The target was a CSD (cold-shock) domain-containing protein, and the sequence used may be one domain of it: MPSYGMVKWFDGRKGFGFIEKEDGSGDVFVHFTDLVGDGYRSLQEGDKVKFEITNSPKGEKASQVERVL

The starting binder was an antibody Fv, with heavy-chain (H:) and light-chain (L:) residues numbered sequentially along each chain: VH: QVQLQESGPGLVKPSETLSLTCTVSGGSIINSLWSWIRQPPGKGLEWIGYIFGAIFPFYNPSLKSRVTISVDTAKNQFSLNLNSVTAADTAVYYCARVGFERVGGRKTITGMDVWGQGTPVTVSS VL: DIVMTQSPLSLPVTPGEPASMSCRSSQSLLDSNGNNFLDWYLQKPGQSPQLLIYLNRPANSGVSDRFSGSGSGTNFTLKISRVEAEDVGVYYCMQDASEDFTFGPGTKVDIK

This is the structural model for those sequences.
Amino acid sequence: MPSYGMVKWFDGRKGFGFIEKEDGSGDVFVHFTDLVGDGYRSLQEGDKVKFEITNSPKGEKASQVERVL
Amino acid sequence: QVQLQESGPGLVKPSETLSLTCTVSGGSIINSLWSWIRQPPGKGLEWIGYIFGAIFPFYNPSLKSRVTISVDTAKNQFSLNLNSVTAADTAVYYCARVGFERVGGRKTITGMDVWGQGTPVTVSS
Amino acid sequence: DIVMTQSPLSLPVTPGEPASMSCRSSQSLLDSNGNNFLDWYLQKPGQSPQLLIYLNRPANSGVSDRFSGSGSGTNFTLKISRVEAEDVGVYYCMQDASEDFTFGPGTKVDIK
């Protein structure tokens, strides 16, 4: 089952930001390379997204991140 | 008001690890970006890296193989480790806060708006 | 990698007169919204750097309106409308358009 959340902050120049998880368990890191799609990939504050959570040495990160309506 | 203070040894032997700590006061280390910068004697500024909270660091490519930046949220501190130092790593080291603000309706990273005093580090036998 | 250059490297100035200095980047710092991701810092003698200009515009607190940034893309100018003695120091431009920050080499401003 995918996770859901809302983009708390994303800097399109730097290519990273954070998603506030819907279940209230905190924030998860997102990098633009983990967004679904081609070409320039970015998010905006307030975007609703679905994603998978993967682990990194520094903690959780989002993968397969996709905007939802 | 956020204030930053660097601490650590002023003298490090070649091939050893340089370790510095920045103590953040007057604000929380969570939800901000924190940066390390250095300045060799008589030379310009060189950005080392930054980290958001305790989650993901970004490093200057020329230093990436030797640098670790980390956060201790319980102590409200962030740290720099630079491995395998040489005389070329002699510098004044600064910690800084990287600012956010809305530009055209979007939060964006703006620049290093609060700086520590700087701490001199000499790498010498 | 973005390379930053500054000219002149040394700028003698006279109090009361205007001064200007240049910064160039190897790549455009302009984003699709028309913002130029170029910052200016002043390091006064014996002090830490201080942010003067970000996004090619004045920082909000503590920065005199005598400082202004202009230019776009790859060419930028910092102007001081009326030089004061406390303006002495080294001025660094910095790109923040990419994941990395890159400083220019600095312009040293001295009286006379």
């Amino acid at each position: 089952m995918p996770s859901y959340g809302m983009v708390k902050w994303f800097d399109g120049r730097k290519g990273f930001g954070f998603i506030e998880k819907e279940d209230g368990s905190g924030d998860v890191f997102v990098h633009f390379t983990d967004l679904v799609g081609d070409g320039y990939r970015s998010l905006q504050e307030g975007d609703k997204v679905k994603f998978e959570i993967t682990n990194s040495p520094k903690g959780e990160k989002a993968s397969q991140v996709e905007r939802v309506l | 008001q956020v204030q930053l203070q660097e601490s650590g040894p002023g003298l490090v032997k070649p091939s050893e690890t340089l370790s510095l700590t920045c103590t953040v006061s007057g604000g929380s280390i969570i939800n901000s970006l924190w940066s390390w910068i250095r300045q060799p004697p008589g030379k310009g500024l060189e950005w080392i890296g930054y980290i958001f909270g305790a989650i993901f660091p970004f490093y200057n490519p020329s230093l990436k193989s030797r640098v670790t930046i980390s956060v201790d949220t319980a102590k409200n501190q962030f740290s720099l480790n630079l491995n395998s130092v040489t005389a070329a790593d002699t510098a004044v080291y600064y910690c800084a806060r990287v600012g956010f603000e809305r530009v055209g309706g979007r939060k964006t990273i703006t620049g290093m708006d609060v700086w520590g005093q700087g701490t001199p580090v000499t790498v010498s036998s | 990698d973005i390379v930053m250059t500054q000219s002149p490297l040394s700028l003698p100035v006279t109090p009361g007169e205007p001064a200007s200095m240049s910064c160039r980047s190897s790549q455009s710092l302009l984003d699709s919204n028309g913002n130029n991701f170029l910052d200016w810092y002043l390091q006064k003698p014996g002090q830490s750097p201080q942010l003067l200009i970000y996004l090619n515009r004045p920082a909000n607190s503590g920065v005199s309106d005598r400082f202004s940034g202009s230019g776009s893309g790859t060419n930028f100018t910092l102007k001081i409308s009326r030089v004061e003695a406390e303006d002495v120091g080294v001025y660094y431009c910095m790109q923040d358009a990419s994941e990395d920050f890159t400083f220019g080499p600095g312009t040293k401003v001295d009286i006379k």

All structures and rankings reported here were computed by a structure prediction model, and none has been tested at the bench.

### H:p.Asn31Thr + H:p.Thr108Asn

Under H:p.Asn31Thr + H:p.Thr108Asn, the predicted affinity of this binder did not move, and the starting design stayed as the template. H:Asn31, in CDR-H1, had made only slight contact with target Lys8 and Asp27, and H:Thr31 made no lasting contact. In CDR-H3, H:Thr108 had grazed target Asp11 and Arg13, whereas H:Asn108 packed against Asp11. Elsewhere, L:Asp96 gained salt bridges with Arg13 and Lys14, while H:Pro57 lost its packing on Lys58. These gains and losses may have offset one another.

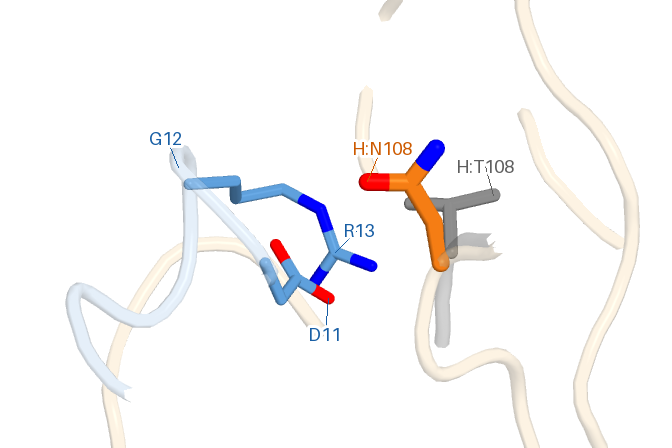
Close-up of H:p.Thr108Asn with target Asp11, Gly12 and Arg13; the old side chain is gray, the new one orange and the target residues blue. Only one of the repeated predictions is pictured each time, with dashes for its possible hydrogen bonds; only those that persist from model to model count as bonds in the text.

### H:p.Phe56Leu + L:p.Asp96Phe

H:p.Phe56Leu + L:p.Asp96Phe vs. the template (predicted binding): advantage to the template, which was kept. In CDR-H2, H:Phe56 had packed on target Phe29. In CDR-L3, L:Asp96 had hydrogen-bonded to Arg13 through its backbone, with its acidic side chain close to a basic residue. Neither replacement was placed reliably by the model, so the new contacts could not be read. Leucine lacks the aromatic ring and phenylalanine lacks the negative charge; either loss may have contributed, and the pair did not separate them.

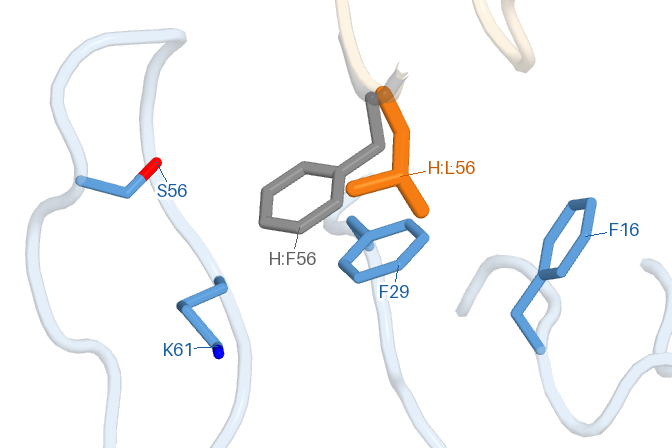
Close-up of H:p.Phe56Leu, with the variant laid onto the earlier design's pose, near target Phe16, Phe29, Ser56 and Lys61.

### H:p.Leu33Glu + H:p.Arg102Gln

The H:p.Leu33Glu + H:p.Arg102Gln change was predicted to hurt binding, and the template was unchanged. H:Leu33, in CDR-H1, had touched target Phe16 only lightly. H:Arg102, in CDR-H3, had formed a salt bridge with target Glu45. Glutamine carries no charge and could not have kept that salt bridge, while glutamate put a charge near a nonpolar residue. Both are plausible reasons for the loss, but the model gave neither new side chain a dependable position, and the two changes were not tested apart.

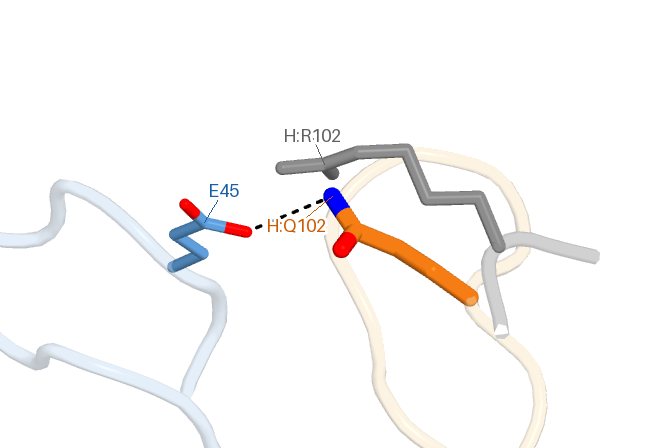
Close-up of H:p.Arg102Gln with target Glu45.

### H:p.Ile55Leu + H:p.Arg106Gly

The H:p.Ile55Leu + H:p.Arg106Gly variant's predicted binding to the target paralleled that of the template, which was retained. H:Ile55, in CDR-H2, had packed on target Phe18 and Phe29; H:Leu55 kept Phe18 but exchanged Phe29 for Asp27. H:Arg106, in CDR-H3, had made only a glancing contact with Gln44, and glycine made none that lasted. The swap of one aliphatic side chain for another of similar size probably preserved most of the packing, and the arginine had little contact to lose.

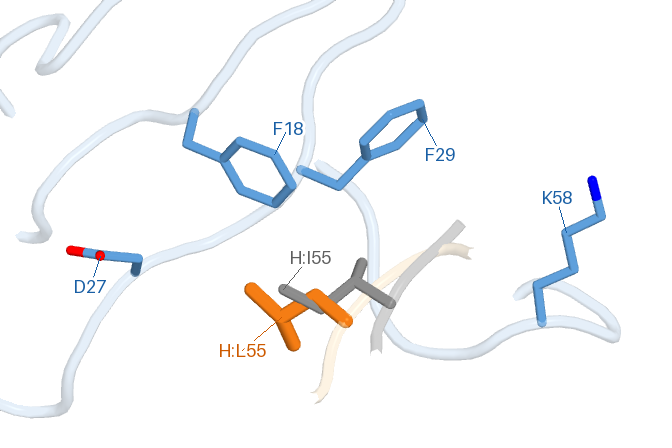
Close-up of H:p.Ile55Leu with target Phe18, Asp27, Phe29 and Lys58.

### L:p.Phe37Trp

Against the target, the L:p.Phe37Trp form was predicted to perform better than the template, and it became the new template. This CDR-L1 residue packed on target Arg13 both before and after the change. Tryptophan is the larger aromatic, so it may have covered more of the arginine. L:Asp96 also gained salt bridges with Arg13 and Lys14. The same two salt bridges had appeared in the first design without any predicted gain, so they were not a sufficient explanation by themselves.

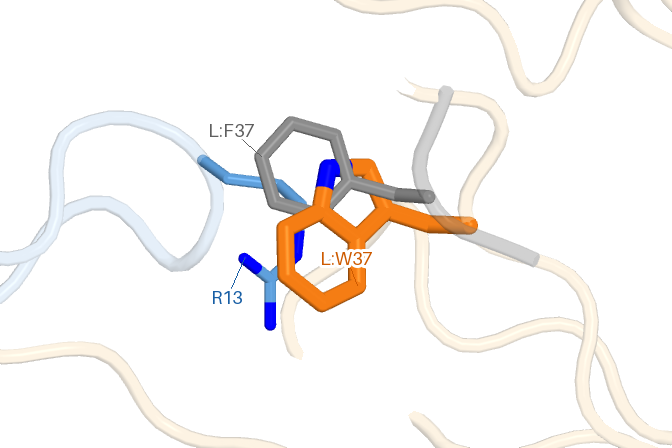
Close-up of L:p.Phe37Trp with target Arg13.

### H:p.Arg106Gln

The binder with H:p.Arg106Gln matched the template in predicted binding, and the template was not replaced. In the new template, H:Arg106 in CDR-H3 had no lasting contact with the target. H:Gln106 came just within reach of Phe10. The change removed a positive charge, but that charge had not been engaged with the target, which is consistent with the flat result.

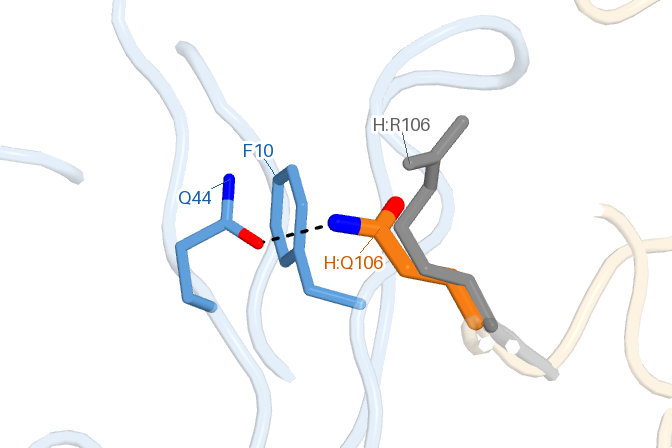
Close-up of H:p.Arg106Gln with target Phe10 and Gln44.

### H:p.Ile55Tyr + H:p.Ile109Phe

Under H:p.Ile55Tyr + H:p.Ile109Phe, the predicted affinity of this binder moved upward, and the pair was carried forward. H:Ile55 had packed on target Phe18; H:Tyr55 packed on both Phe18 and Phe29. In CDR-H3, H:Ile109 had packed on Trp9, Lys14 and Phe16, and H:Phe109 added Asp11 while keeping the backbone hydrogen bonds to Asp11 and Arg13. Nearby, H:Thr108 gained a hydrogen bond to Asp11, and H:Phe52 gained packing on Phe16. Some packing was lost, including H:Pro57 on Lys58 and H:Phe58 on Phe29. Larger aromatic side chains probably suited this aromatic-rich surface, although the pair alone did not show which change mattered.

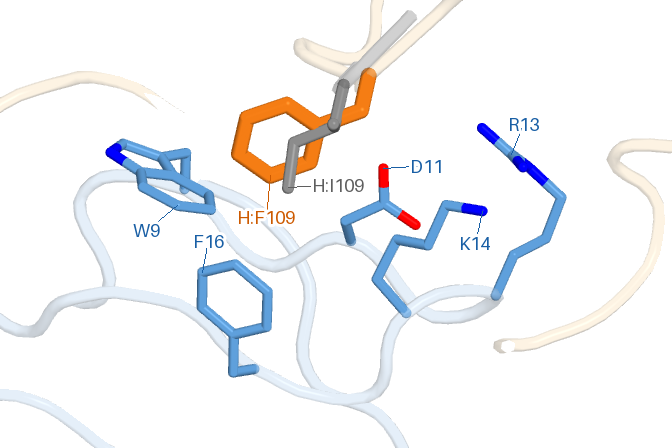
Close-up of H:p.Ile109Phe with target Trp9, Asp11, Arg13, Lys14 and Phe16.

### H:p.Phe52Tyr + L:p.Asp96Asn

H:p.Phe52Tyr + L:p.Asp96Asn vs. the template (predicted binding): advantage to the variant, which became the template. H:Tyr52, in CDR-H2, packed on target Trp9, Phe16 and Phe18, exactly as H:Phe52 had. L:Asn96 kept the backbone hydrogen bond to Arg13 and replaced the salt bridges to Arg13 and Lys14 with hydrogen bonds to the same residues. Neutral asparagine was evidently compatible with this basic patch in the model. The listed contacts did not account for the improvement, nor did they assign it to either change.

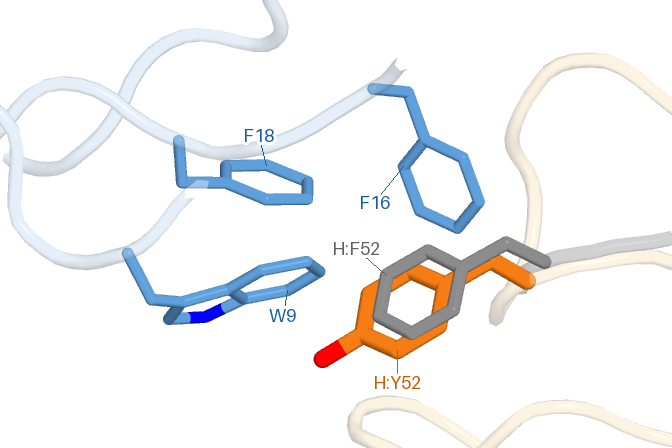
Close-up of H:p.Phe52Tyr with target Trp9, Phe16 and Phe18.

### H:p.Arg106Gln + H:p.Lys107Pro

The H:p.Arg106Gln + H:p.Lys107Pro change was predicted to be neutral for binding, and the template stood. H:Arg106 had only brushed target Gln44, whereas the H:Gln106 side chain hydrogen-bonded to the backbone of Glu45. H:Lys107 had packed on Trp9; H:Pro107 kept that contact and added Glu45. The extra contacts brought no predicted advantage, and nothing in the contacts explained why.

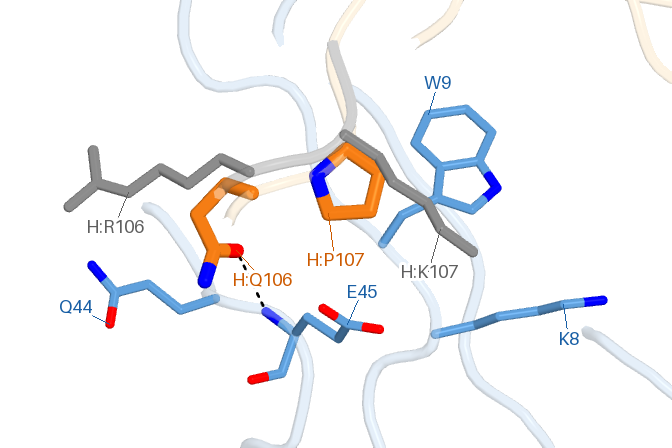
Close-up of H:p.Arg106Gln and H:p.Lys107Pro with target Lys8, Trp9, Gln44 and Glu45.

### H:p.Phe109Ile

The H:p.Phe109Ile variant's predicted binding to the target underperformed the template, so phenylalanine was kept. H:Ile109 still packed on target Trp9, Lys14 and Phe16 and kept both backbone hydrogen bonds, but it lost the packing on Asp11. The neighboring H:Thr108 lost its hydrogen bond to Asp11, H:Tyr52 its packing on Phe16 and H:Tyr55 its packing on Phe29. New contacts with Lys8, Trp9 and Asp27 did not make up the difference. Because this change was made alone, it isolated a predicted benefit of phenylalanine over isoleucine here, probably reflecting the larger aromatic surface.

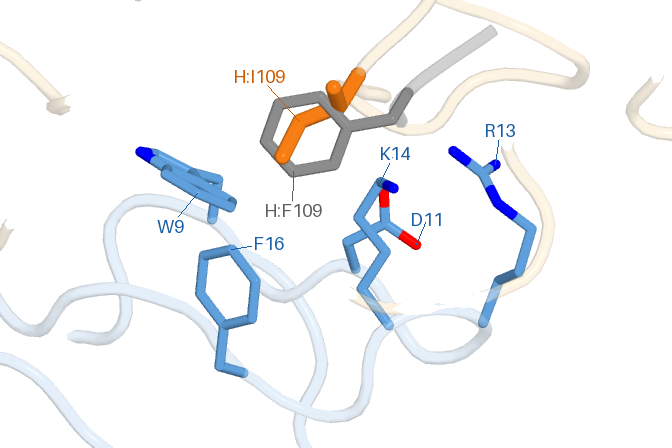
Close-up of H:p.Phe109Ile with target Trp9, Asp11, Arg13, Lys14 and Phe16.

### H:p.Thr108Leu + L:p.Ala97Leu

Against the target, the H:p.Thr108Leu + L:p.Ala97Leu form was predicted to perform far worse than the template, which was kept. H:Thr108 had hydrogen-bonded to target Asp11 and Arg13; H:Leu108 made only slight contact with them. In CDR-L3, residue 97 grazed Arg13 before and after. Packing of H:Phe100 on Trp9, and of H:Phe109 and L:Phe101 on Lys14, also disappeared. Leucine's side chain cannot hydrogen-bond, a likely part of the loss, though the contribution of L:Leu97 was not separated.

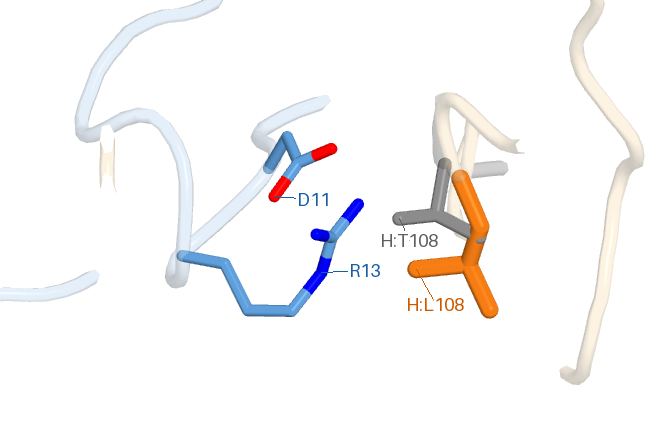
Close-up of H:p.Thr108Leu with target Asp11 and Arg13.

### H:p.Phe100Met + L:p.Ala97Leu

The binder with H:p.Phe100Met + L:p.Ala97Leu underperformed the template in predicted binding and was not carried forward. H:Phe100, in CDR-H3, had packed on target Trp9, and H:Met100 did the same. L:Leu97 touched Arg13 as lightly as L:Ala97 had. Methionine replaced an aromatic ring with a flexible nonpolar chain, which may have made a poorer partner for tryptophan, but the contacts themselves showed no difference.

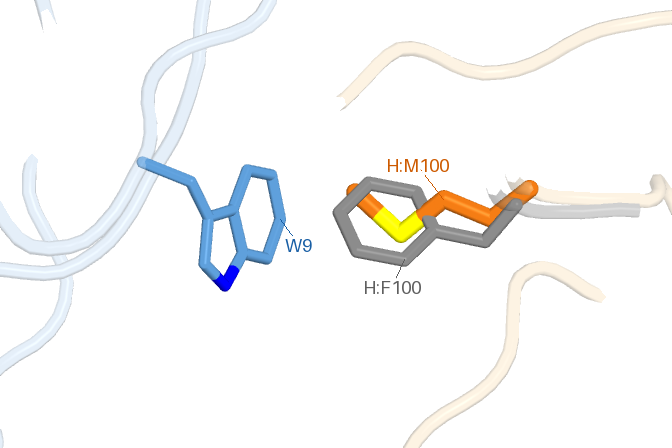
Close-up of H:p.Phe100Met, from the design that also carried L:p.Ala97Leu, with target Trp9.

### H:p.Phe56Tyr + H:p.Phe109Tyr

Under H:p.Phe56Tyr + H:p.Phe109Tyr, the predicted affinity of this binder moved sharply downward, and the template was kept. H:Phe56 had packed on target Phe29, Ser56, Lys58 and Lys61. H:Phe109 had packed on Trp9, Asp11, Lys14 and Phe16, with backbone hydrogen bonds to Asp11 and Arg13. The model did not settle on a trustworthy position for either tyrosine. Each change added a polar hydroxyl to a packed ring, which may have been poorly tolerated at one site or both.

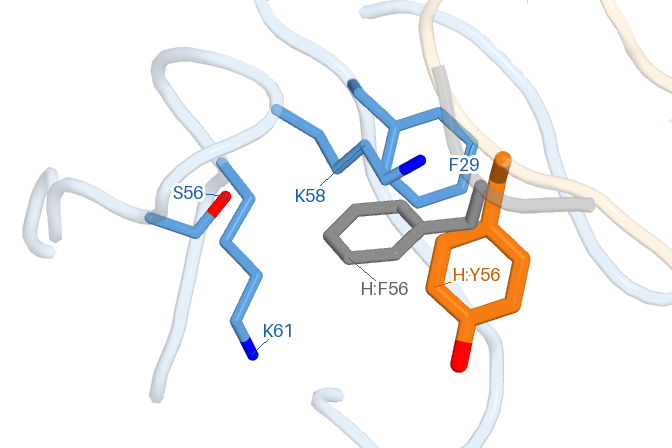
Close-up of H:p.Phe56Tyr, with the variant laid onto the earlier design's pose, near target Phe29, Ser56, Lys58 and Lys61.

### H:p.Phe100Met

H:p.Phe100Met vs. the template (predicted binding): advantage to the template, which remained in place. As in the earlier pair, both side chains packed on target Trp9. Made alone, the change showed that methionine was sufficient for a predicted loss, without L:Leu97. The missing aromatic ring remained the likeliest reason.

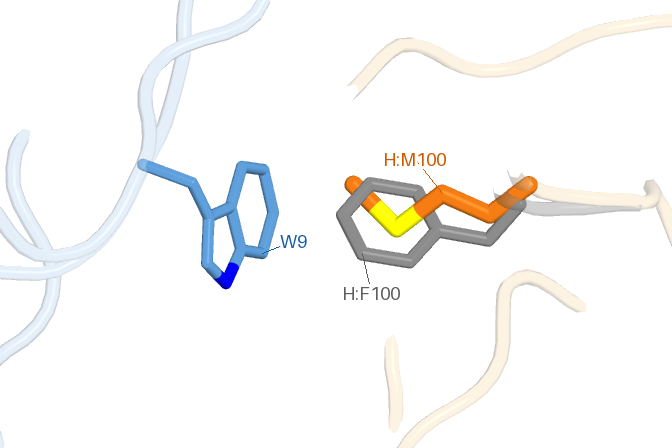
Close-up of H:p.Phe100Met, made as a single change, with target Trp9.

### H:p.Pro57Asp + L:p.Glu99Ile

The H:p.Pro57Asp + L:p.Glu99Ile change was predicted to help binding, and the pair was carried into the template. H:Pro57, in CDR-H2, had barely met target Lys58; H:Asp57 formed a salt bridge with it. In CDR-L3, L:Ile99 kept the packing on Lys14 and the backbone-to-backbone hydrogen bond with Arg13 that L:Glu99 had made. H:Phe56 gained packing on Phe16 and His31 but lost Lys61, and H:Phe109 lost Lys14. The new pairing of opposite charges was a plausible source of the gain, but the effect of L:Ile99 was not isolated.

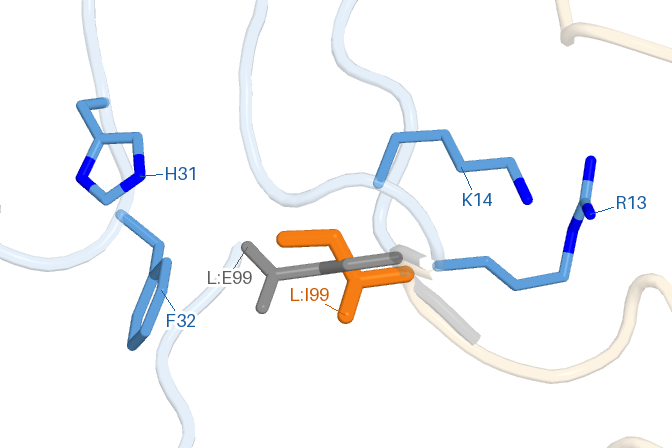
Close-up of L:p.Glu99Ile with target Arg13, Lys14, His31 and Phe32.

### H:p.Phe100Asn + L:p.Phe101Leu

The H:p.Phe100Asn + L:p.Phe101Leu variant's predicted binding to the target underperformed the template, which was kept. H:Phe100 had packed on target Trp9, and H:Asn100 had no lasting contact. L:Phe101, in CDR-L3, had touched Lys14 lightly, as did L:Leu101. The small, polar asparagine probably could not replace the aromatic packing, although the light-chain change was not tested separately.

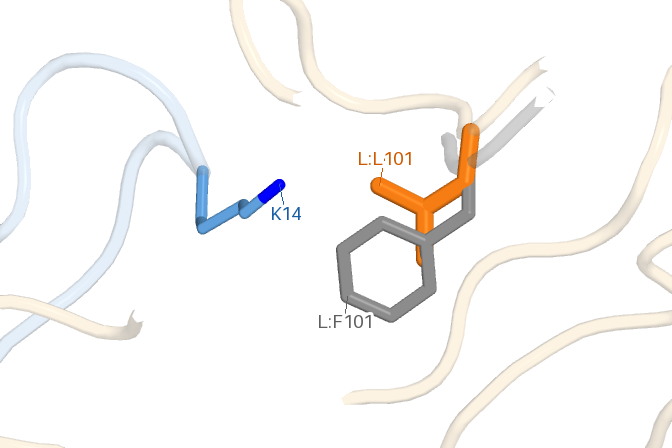
Close-up of L:p.Phe101Leu with target Lys14.

### H:p.Tyr52Gly + H:p.Arg106Gln

Against the target, the H:p.Tyr52Gly + H:p.Arg106Gln form was predicted to perform on a par with the template, and the template did not change. H:Tyr52 had packed on target Trp9, Phe16 and Phe18; H:Gly52 only skimmed Phe16 and Phe29. The H:Gln106 side chain hydrogen-bonded to Ser42 and to the backbone of Gly12 and Leu43. The binder also shifted on the target. H:Ile30 gained packing on Phe18 and H:Leu33 on Lys14, while H:Tyr55 lost Phe18 and H:Asp57 lost its salt bridge with Lys58. The new contacts may have compensated for the missing tyrosine.

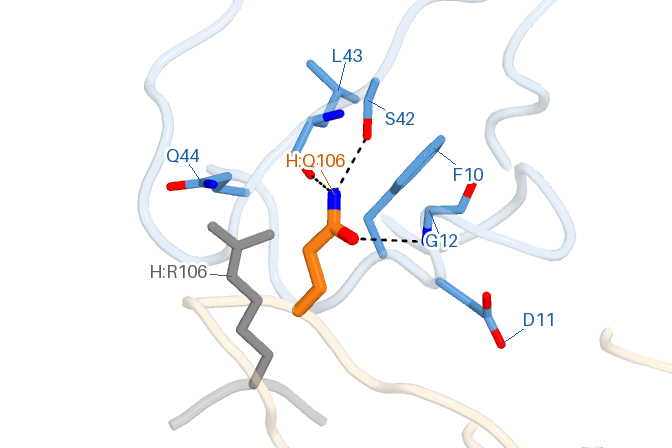
Close-up of H:p.Arg106Gln with target Phe10, Asp11, Gly12, Ser42, Leu43 and Gln44.

### Final design

The best design overall was the template set by H:p.Pro57Asp + L:p.Glu99Ile. It also carried H:p.Phe52Tyr, H:p.Ile55Tyr, H:p.Ile109Phe, L:p.Phe37Trp and L:p.Asp96Asn, and it was predicted to bind far better than the starting design: VH: QVQLQESGPGLVKPSETLSLTCTVSGGSIINSLWSWIRQPPGKGLEWIGYIYGAYFDFYNPSLKSRVTISVDTAKNQFSLNLNSVTAADTAVYYCARVGFERVGGRKTFTGMDVWGQGTPVTVSS VL: DIVMTQSPLSLPVTPGEPASMSCRSSQSLLDSNGNNWLDWYLQKPGQSPQLLIYLNRPANSGVSDRFSGSGSGTNFTLKISRVEAEDVGVYYCMQNASIDFTFGPGTKVDIK

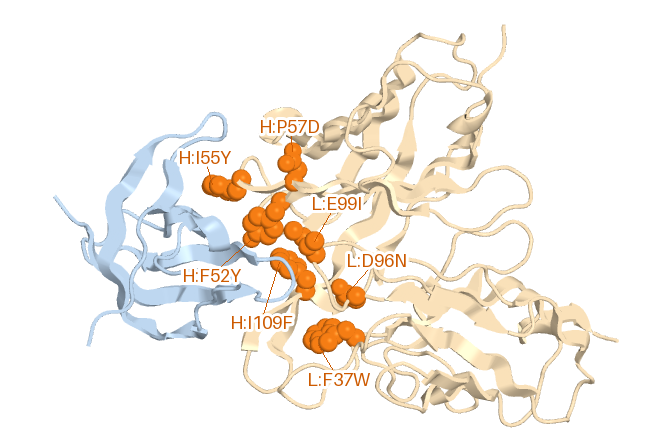
The whole final complex, with the target in pale blue, the binder in pale orange and the side chains that differ from the start as orange spheres.

### What this target wants from a binder

The predictions favored aromatic packing from the heavy chain against target Trp9, Phe16, Phe18 and Phe29. The clearest position was H:109, where phenylalanine outranked isoleucine in a single change; tyrosine there appeared only in a pair that fell sharply. At H:100, phenylalanine on Trp9 was favored over methionine, also in a single change, and the pair containing asparagine lost too. H:56 appeared to favor phenylalanine, since the pairs containing leucine or tyrosine both lost. Tyrosine at H:52 and H:55 came in with improving pairs, but its own effect was never isolated, and glycine at H:52 was tolerated when the binder shifted.

Around this packing, the predictions favored matching polar and charged partners. H:Arg102 faced Glu45 and H:Asp57 faced Lys58, though both were judged only from paired changes. H:108 appeared to need a small polar side chain near Asp11 and Arg13: asparagine was tolerated, while the pair containing leucine fell far.

On the light chain, tryptophan at L:37 was favored against Arg13 in a single change. Asparagine at L:96 and isoleucine at L:99 suited the Arg13 and Lys14 region within improving pairs, whereas phenylalanine at L:96 belonged to a losing one. H:106 offered little leverage: glutamine was neutral alone, and both glutamine and glycine were neutral in pairs.

The predictions therefore advised against shrinking or removing the rings at H:100 and H:109. More tentatively, they advised against adding a hydroxyl at H:56 or H:109, giving up the charge at H:102, or placing a greasy side chain at H:108.